User: The target is the cyclin-dependent kinases regulatory subunit: MSFRGRQLTDSERVRVFEFQDSIHYSPRYSDDEYEYRHVMLPKAMLKVIPSDYFNSETGTLRILTEDEWRGLGITQSLGWEHYEIHAPEPHILLFKRPVNFGQ

The starting binder is a nanobody, numbered sequentially along its chain: EVQLLESGGGLVQPGGSLRLSCAASGFISEYDIMSWVRQAPGKGPEWVSGIFLLIRATYYARSVKGRFTISRDNSKNTLYLQMNSLRAEDTAVYYCARDIWSSGIDDDDVKSYYRGQGTLVTVSS

Computed backbone of the complex, before any changes:
């Protein structure tokens, strides 16, 4: 696996980017250590995301690299790290970054 | 359309406790993020706490962490804010809010929400 992760092919990217304007972004929330952001993909988009972006045992997205989730069309500022909780939803991505990141 | 009704405010001494309630009428999706926002006299709105119902994540402003607890009663479609160890600086109108998600692109500079009429909390001797 490269440090960039699994890149989409040109045809895959065209299909996923058709949903870009329908990707939804929560406000930011914070505690003492991290800022948090949630990203909701349209459920129909899951049908065009390549299967190797998913955890086959759970049916949810695996933890993606920055290059991978940006390649899906998620457009957010720097420093966000994709993470999971014990019961993730297939179309919801959770992101965190240090509370004082950037400015 | 969703309507939010806050209650439970009142006059309380420093160190006291209050429990605010927010009754939601209409549809609140499990994908909604609900918040408490307060506005002190002569100041701008200040976000206090939030809950993402789907994953049970709770978030708190630094000024209230450890003193306030946000929660929800699933059977009553009601959001709560338990406020303990109240201080004079907690005096404000408290609003229940449904946060609005941005579509297509992240907009870090704008926080939009639908809110109710508010409930007044006064912390004074």
């Amino acid at each position: 696996m490269s440090f960039r992760g699994r890149q989409l092919t040109d045809s895959e990217r065209v299909r996923v980017f058709e949903f870009q304007d329908s990707i939804h972004y929560s406000p930011r929330y914070s505690d003492d250590e991290y800022e948090y952001r949630h990203v909701m993909l349209p459920k129909a988009m899951l049908k065009v995301i390549p299967s190797d972006y998913f955890n086959s045992e759970t049916g949810t997205l695996r933890i993606l690299t920055e290059d991978e989730w940006r390649g899906l069309g998620i457009t957010q500022s720097l420093g966000w790290e994709h993470y999971e909780i014990h019961a993730p939803e297939p179309h919801i991505l959770l992101f965190k970054r240090p509370v004082n990141f950037g400015q | 359309e969703v309507q939010l009704l806050e209650s439970g405010g009142g006059l309380v001494q420093p160190g006291g406790s209050l429990r605010l309630s927010c009754a939601a009428s209409g549809f609140i999706s499990e994908y909604d993020i609900m918040s408490w926002v307060r506005q002190a006299p002569g100041k701008g709105p200040e976000w206090v706490s939030g809950i993402f119902l789907l994953i049970r994540a709770t978030y708190y402003a630094r000024s209230v962490k450890g003193r306030f607890t946000i929660s929800r009663d699933n059977s009553k479609n009601t959001l709560y804010l338990q406020m303990n160890s109240l201080r004079a600086e907690d005096t404000a109108v408290y609003y229940c809010a449904r946060d609005i998600w941005s579509s297509g692109i992240d907009d870090d500079d704008v926080k939009s929400y639908y809110r109710g009429q508010g409930t007044l909390v006064t912390v004074s001797s």

Advisor: Every structure and change in binding described here is predicted, not measured.

User: Is binding up, down or flat after Y59I in the binder?

Advisor: Down, and by a lot, in the prediction. Tyr59, in the binder's CDR2 loop, lies against target Tyr29 and Tyr36 and hydrogen-bonds to target His38. With isoleucine, no reliable bound arrangement emerges. Isoleucine is hydrophobic but has neither ring nor hydroxyl, so it probably cannot replace that mix of packing and polar contact.

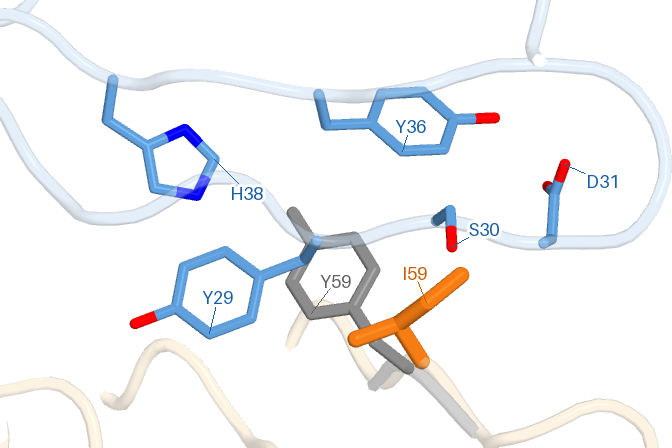
Y59I laid onto the parent's pose, with the old side chain gray, the new one orange, and target residues including Tyr29, Tyr36 and His38 blue. Each close-up shows one of several predicted models, with close polar atoms joined by dashes; the discussion ignores those that don't recur across predictions.

User: Would the binder bind better or worse after S103G?

Advisor: Much worse, according to the prediction. Ser103 in CDR3 rests against target His24, and the glycine variant cannot be placed with confidence. Its binder neighbours, Ser102 and Gly104, form backbone hydrogen bonds with target Tyr25 and Ile23. Another glycine may make this stretch too flexible to hold that pairing.

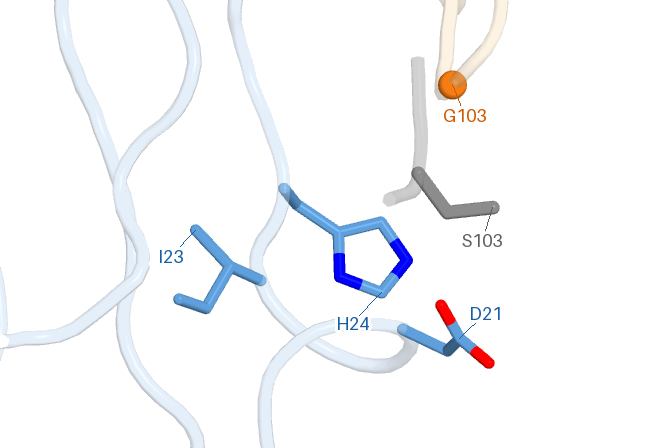
S103G laid onto the parent's pose, near target Asp21, Ile23 and His24.

User: Does Y59T do anything to binding at all?

Advisor: Yes, it is predicted to weaken it greatly, and the binder's position becomes uncertain. Threonine has a hydroxyl, but carries it close to the backbone. It is probably too short to reach target His38 or to cover target Tyr29 and Tyr36 as tyrosine does.

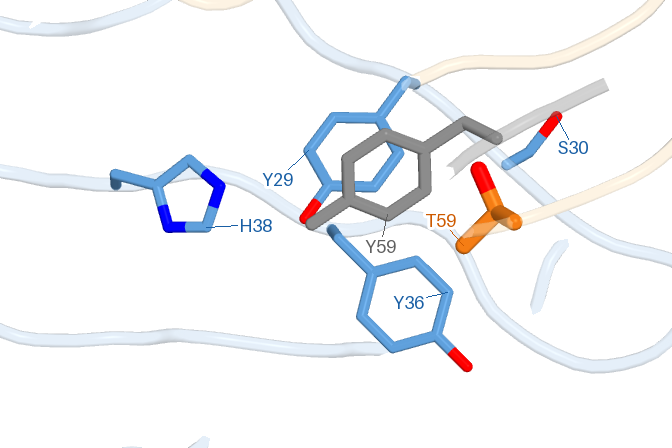
Y59T with target Tyr29, Ser30, Tyr36 and His38.

User: Would the I100V variant hurt the binder's grip on the target?

Advisor: No, predicted binding holds steady. Ile100 in CDR3 only grazes target Pro27, and valine does the same, so the missing methyl group seems to matter little. Binder Tyr59 adds packing against target His38, with no clear benefit. The starting design remains the parent.

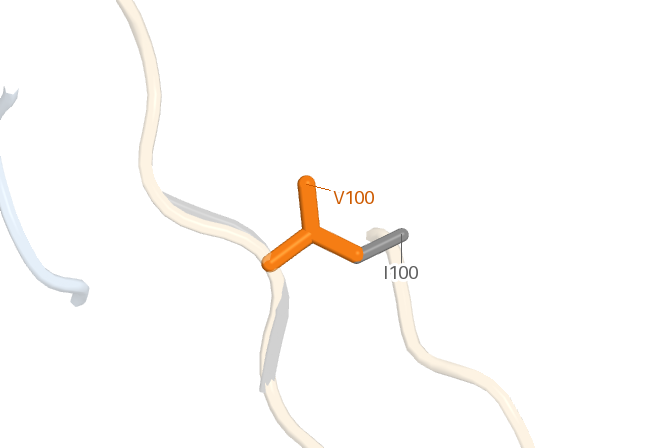
The I100V change, with no target residue close enough to be drawn.

User: Is L54V harmful or helpful to the complex with the target?

Advisor: Helpful, as modelled. At this CDR2 position, leucine and valine both sit against target Glu89, while elsewhere binder Ser103 gains a hydrogen bond to the backbone of target Asp21. The shorter, branched side chain may let the binder settle differently, though the local contacts do not explain the gain. This variant becomes the parent.

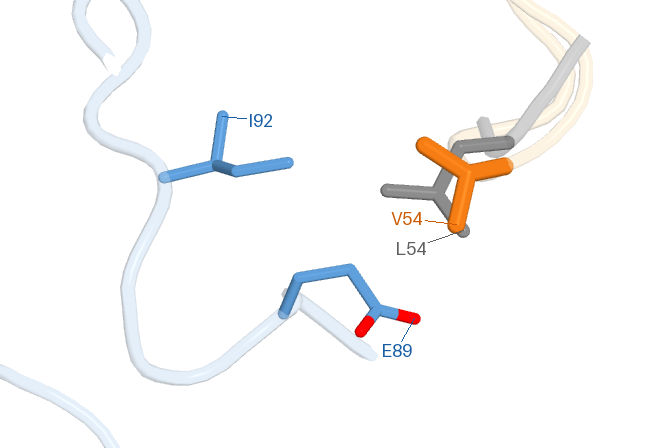
L54V beside target Glu89 and Ile92.

User: With Val54 in place, does Y59I send binding up, down or nowhere?

Advisor: Predicted binding goes sharply down. In this parent, Tyr59 touches target Tyr29, Tyr36 and His38 and keeps its hydrogen bond to the histidine. Isoleucine again leaves no dependable model of the complex, so Val54 does not appear to compensate for losing the tyrosine.

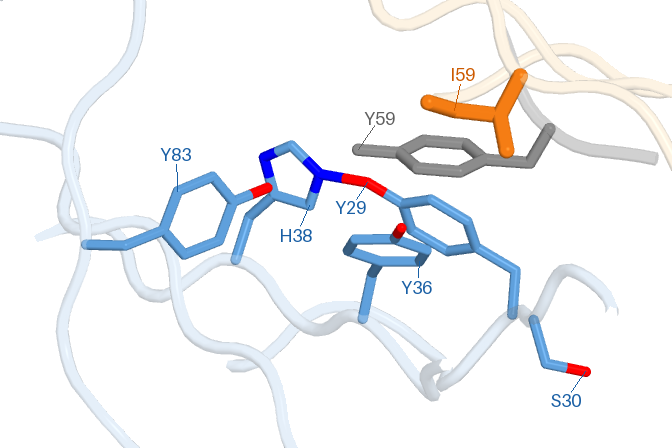
Y59I among target Tyr29, Tyr36, His38 and Tyr83.

User: Would binding be better or worse after K111Y?

Advisor: Better, the prediction says. Lys111 in CDR3 leans on target Pro27, and tyrosine keeps that contact. Aromatic faces pack well against proline rings, which may give a firmer fit than a flexible lysine. Elsewhere, binder Asp108 gains a salt bridge to target Arg28, and binder Asp99 loses its packing against target Pro27. K111Y joins L54V in the parent.

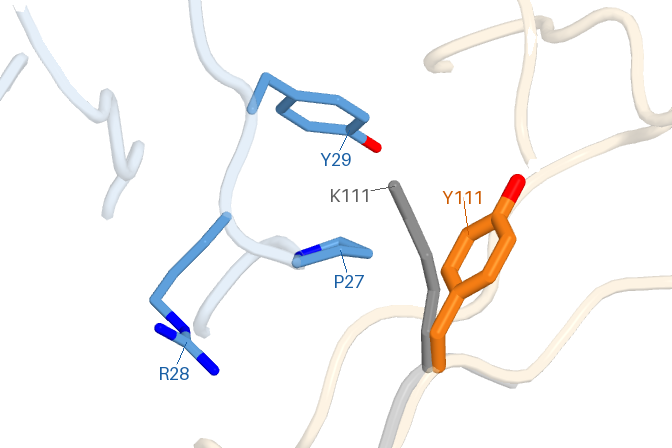
K111Y next to target Pro27, Arg28 and Tyr29.

User: Does F52L make any difference to binding?

Advisor: Yes, it weakens modelled binding severely. Phe52 in CDR2 fits against target His38 and Ile92, both in strands, and the leucine variant finds no convincing placement. Leucine preserves the greasy character, so the broad, flat shape of the ring is probably what suits this surface.

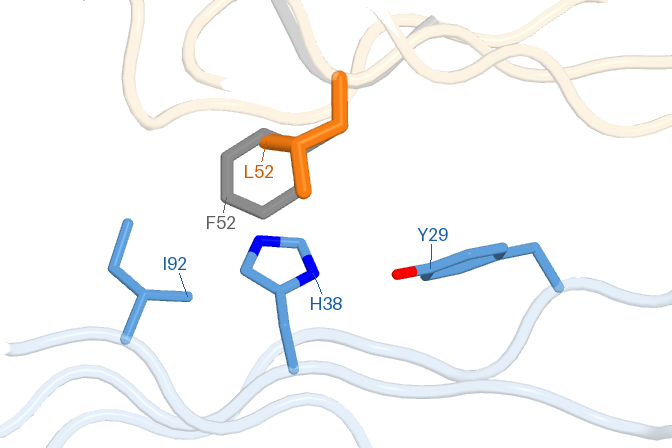
F52L with target Tyr29, His38 and Ile92.

User: Would Y59I hurt the grip now that the parent also has Tyr111?

Advisor: Yes, it is expected to weaken binding badly. The change removes the side chain that meets target Tyr29, Tyr36 and His38, and how the variant would dock is again unresolved. The preference for tyrosine seems to persist despite improvements elsewhere.

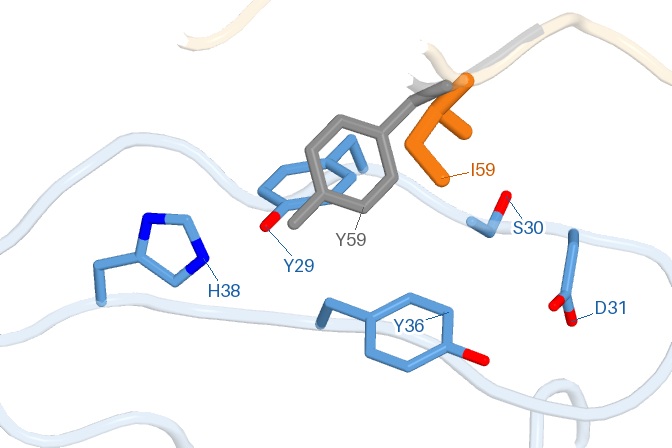
Y59I near target Tyr29, Asp31, Tyr36 and His38.

User: Does F52M harm or help the complex?

Advisor: It does substantial harm in the prediction, although methionine still reaches target His38 and Ile92 as phenylalanine does. Binder Asp99 gains packing against target Pro27 and Tyr29, while binder Asp108 loses its salt bridge to target Arg28. A flexible chain may support the interface less well than a rigid ring, even when it touches the same partners.

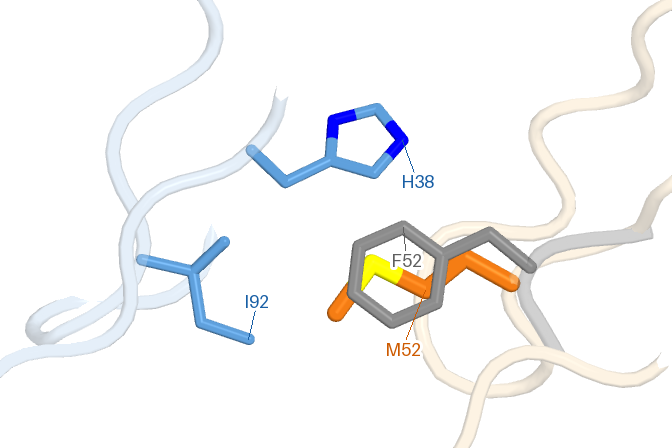
F52M beside target His38 and Ile92.

User: Up, down or flat after Y111E?

Advisor: Far down, as computed. Tyr111 lies against target Pro27, whereas glutamate makes no lasting contact with the target. Binder Asp99 returns to that proline, and the salt bridge from binder Asp108 to target Arg28 disappears. A carboxylate probably prefers water to the nonpolar proline ring. The parent keeps Tyr111.

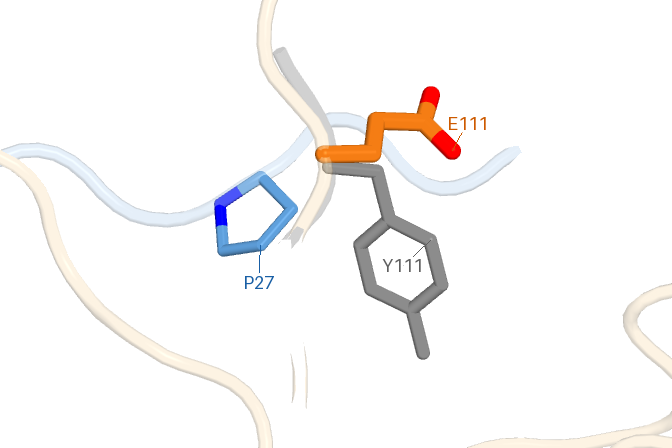
Y111E with target Pro27.

User: Would the binder do better or worse with Y59S?

Advisor: Far worse, by prediction, with no trustworthy bound structure. Serine likely leaves a gap where the tyrosine ring meets target Tyr29 and Tyr36, and holds its hydroxyl too far from target His38. As with threonine, merely having a hydroxyl seems insufficient.

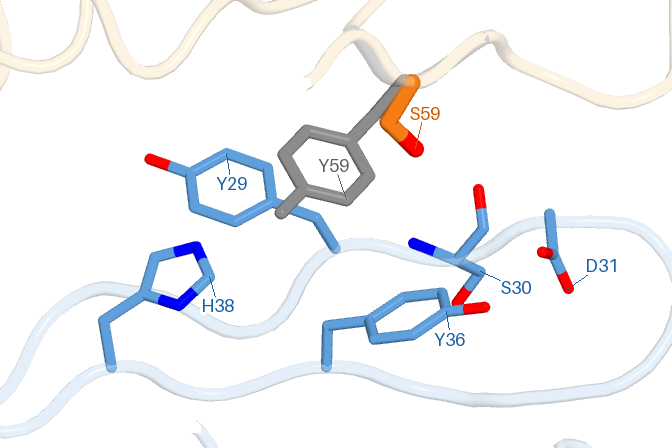
Y59S laid onto the parent's pose, near target Tyr29, Tyr36 and His38.

User: Does Y59D affect binding at all?

Advisor: Yes, predicted binding falls steeply, and the binder has no well-defined position. Aspartate gives up the ring that contacts target Tyr29, Tyr36 and His38. Its charge may also sit poorly near target Asp31, but uncharged replacements fare badly too, so loss of the tyrosine is the simpler explanation.

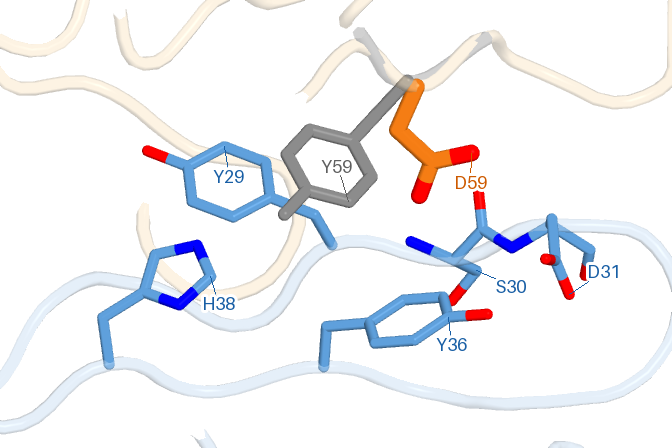
Y59D laid onto the parent's pose, with target Tyr29, Asp31, Tyr36 and His38.

User: Would the Y31T variant loosen the binder's hold?

Advisor: No, binding is expected to stay about the same. Tyr31 in CDR1 contacts target Met40, His91 and Ile92, while threonine retains only Met40. The lost packing apparently contributes little, a reminder that an aromatic residue at an interface need not be essential. The parent keeps Tyr31.

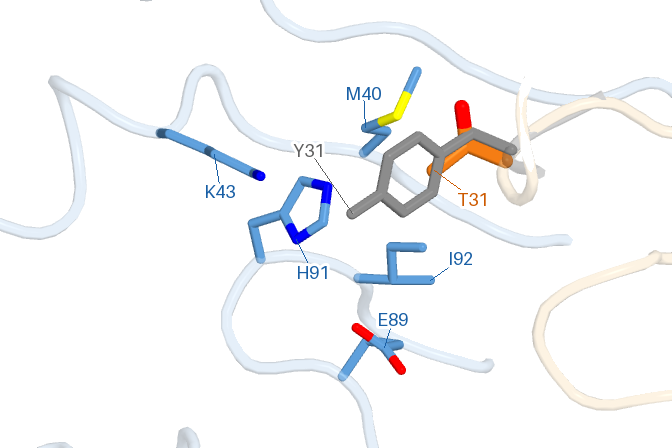
Y31T among target Met40, Glu89, His91 and Ile92.

User: Is D106M harmful or helpful?

Advisor: Neither; it is predicted to be roughly neutral. Asp106 in CDR3 nestles against target Tyr25, Arg37 and Gln76, with a salt bridge to that arginine and a backbone hydrogen bond to target Thr75. Methionine keeps the packing but loses those polar links, and binder Asp108 loses its packing and salt bridge with target Arg28.

The contacts alone do not explain why this costs so little. Perhaps methionine compensates by being easier to pull out of water than a charged group. The change is not carried forward.

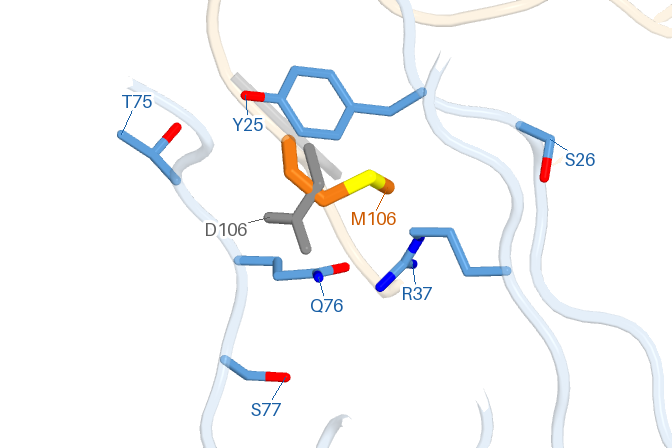
D106M with target Tyr25, Arg37, Thr75 and Gln76.

User: Is binding up, down or flat with Y59L?

Advisor: Heavily down in the model, and the bound arrangement is uncertain. Leucine offers hydrophobic bulk, but probably cannot match a flat ring against target Tyr29 and Tyr36, and its side chain cannot hydrogen-bond to target His38.

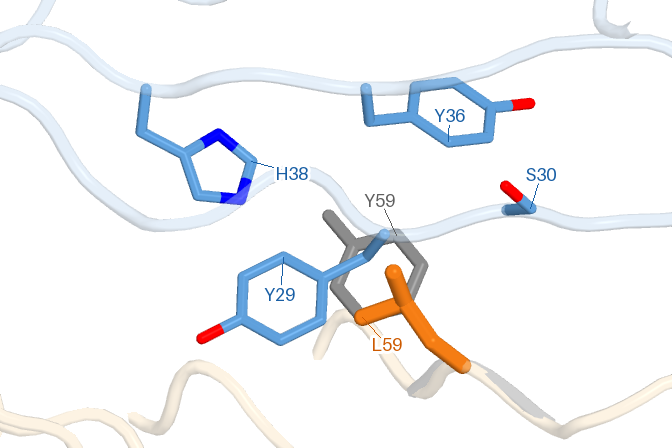
Y59L laid onto the parent's pose, beside target Tyr29, Tyr36 and His38.

User: Would the binder bind better or worse after L53E?

Advisor: Better, going by the prediction. Neither leucine nor glutamate at this CDR2 position touches the target consistently. Elsewhere, binder Tyr31 gains a hydrogen bond to target Glu89, and binder Asp108 loses its packing against target Arg28. The effect may be indirect, through the positioning of nearby loops, but the contacts do not establish a cause. L53E is kept.

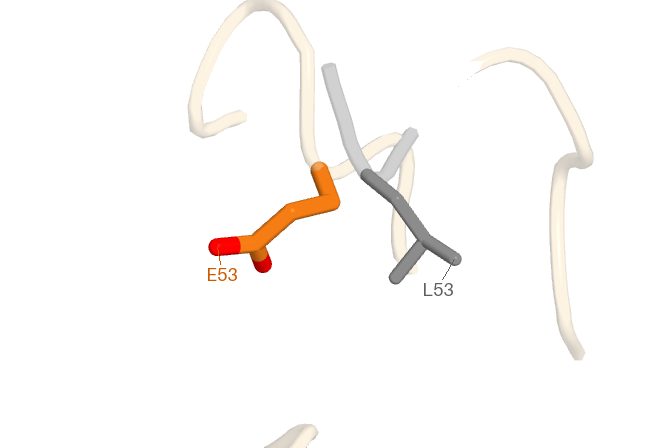
The L53E change, with no target residue near enough to be drawn.

User: Which design is best overall?

Advisor: The variant carrying L53E, L54V and K111Y, which has a confidently modelled interface and is predicted to bind far better than the start.

Its sequence is: EVQLLESGGGLVQPGGSLRLSCAASGFISEYDIMSWVRQAPGKGPEWVSGIFEVIRATYYARSVKGRFTISRDNSKNTLYLQMNSLRAEDTAVYYCARDIWSSGIDDDDVYSYYRGQGTLVTVSS

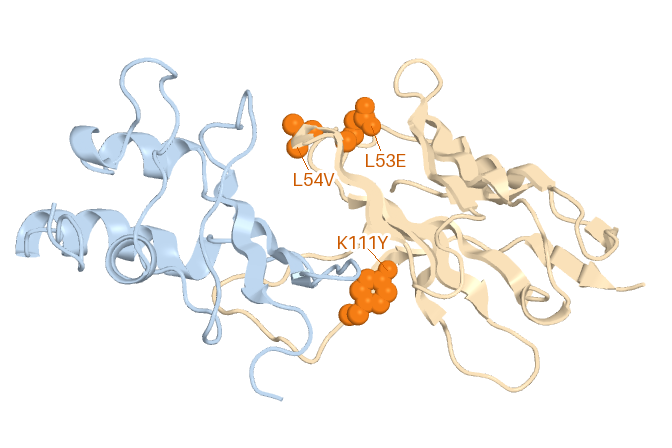
The whole final complex, with the target pale blue, the binder pale orange, and side chains that differ from the start as orange spheres.

User: What does this target want from a binder?

Advisor: The predictions favor aromatic side chains at binder positions 59, 52 and 111. Tyr59 supplies a ring for target Tyr29 and Tyr36 and a hydrogen bond for His38, and none of its aliphatic, small polar or acidic replacements comes close. Phe52 suits target His38 and Ile92 much better than leucine or methionine does. Against target Pro27, Tyr111 is preferred to lysine and strongly preferred to glutamate.

They also favor keeping binder Ser103, in the CDR3 stretch whose backbone pairs with target Ile23 and Tyr25. Nearby, binder Trp101 spreads across target His24 to Ser26 and His38 to Met40, and binder Asp108 forms a salt bridge with target Arg37, though no variant changes either binder residue. In CDR2, valine at 54 and glutamate at 53 each do better than leucine, possibly indirectly. The binder tolerates threonine at 31, valine at 100 or methionine at 106, without predicted gain.

The changes to avoid, on these predictions, are removing the rings at binder positions 52 and 59, placing glycine at 103, and facing target Pro27 with a glutamate at 111.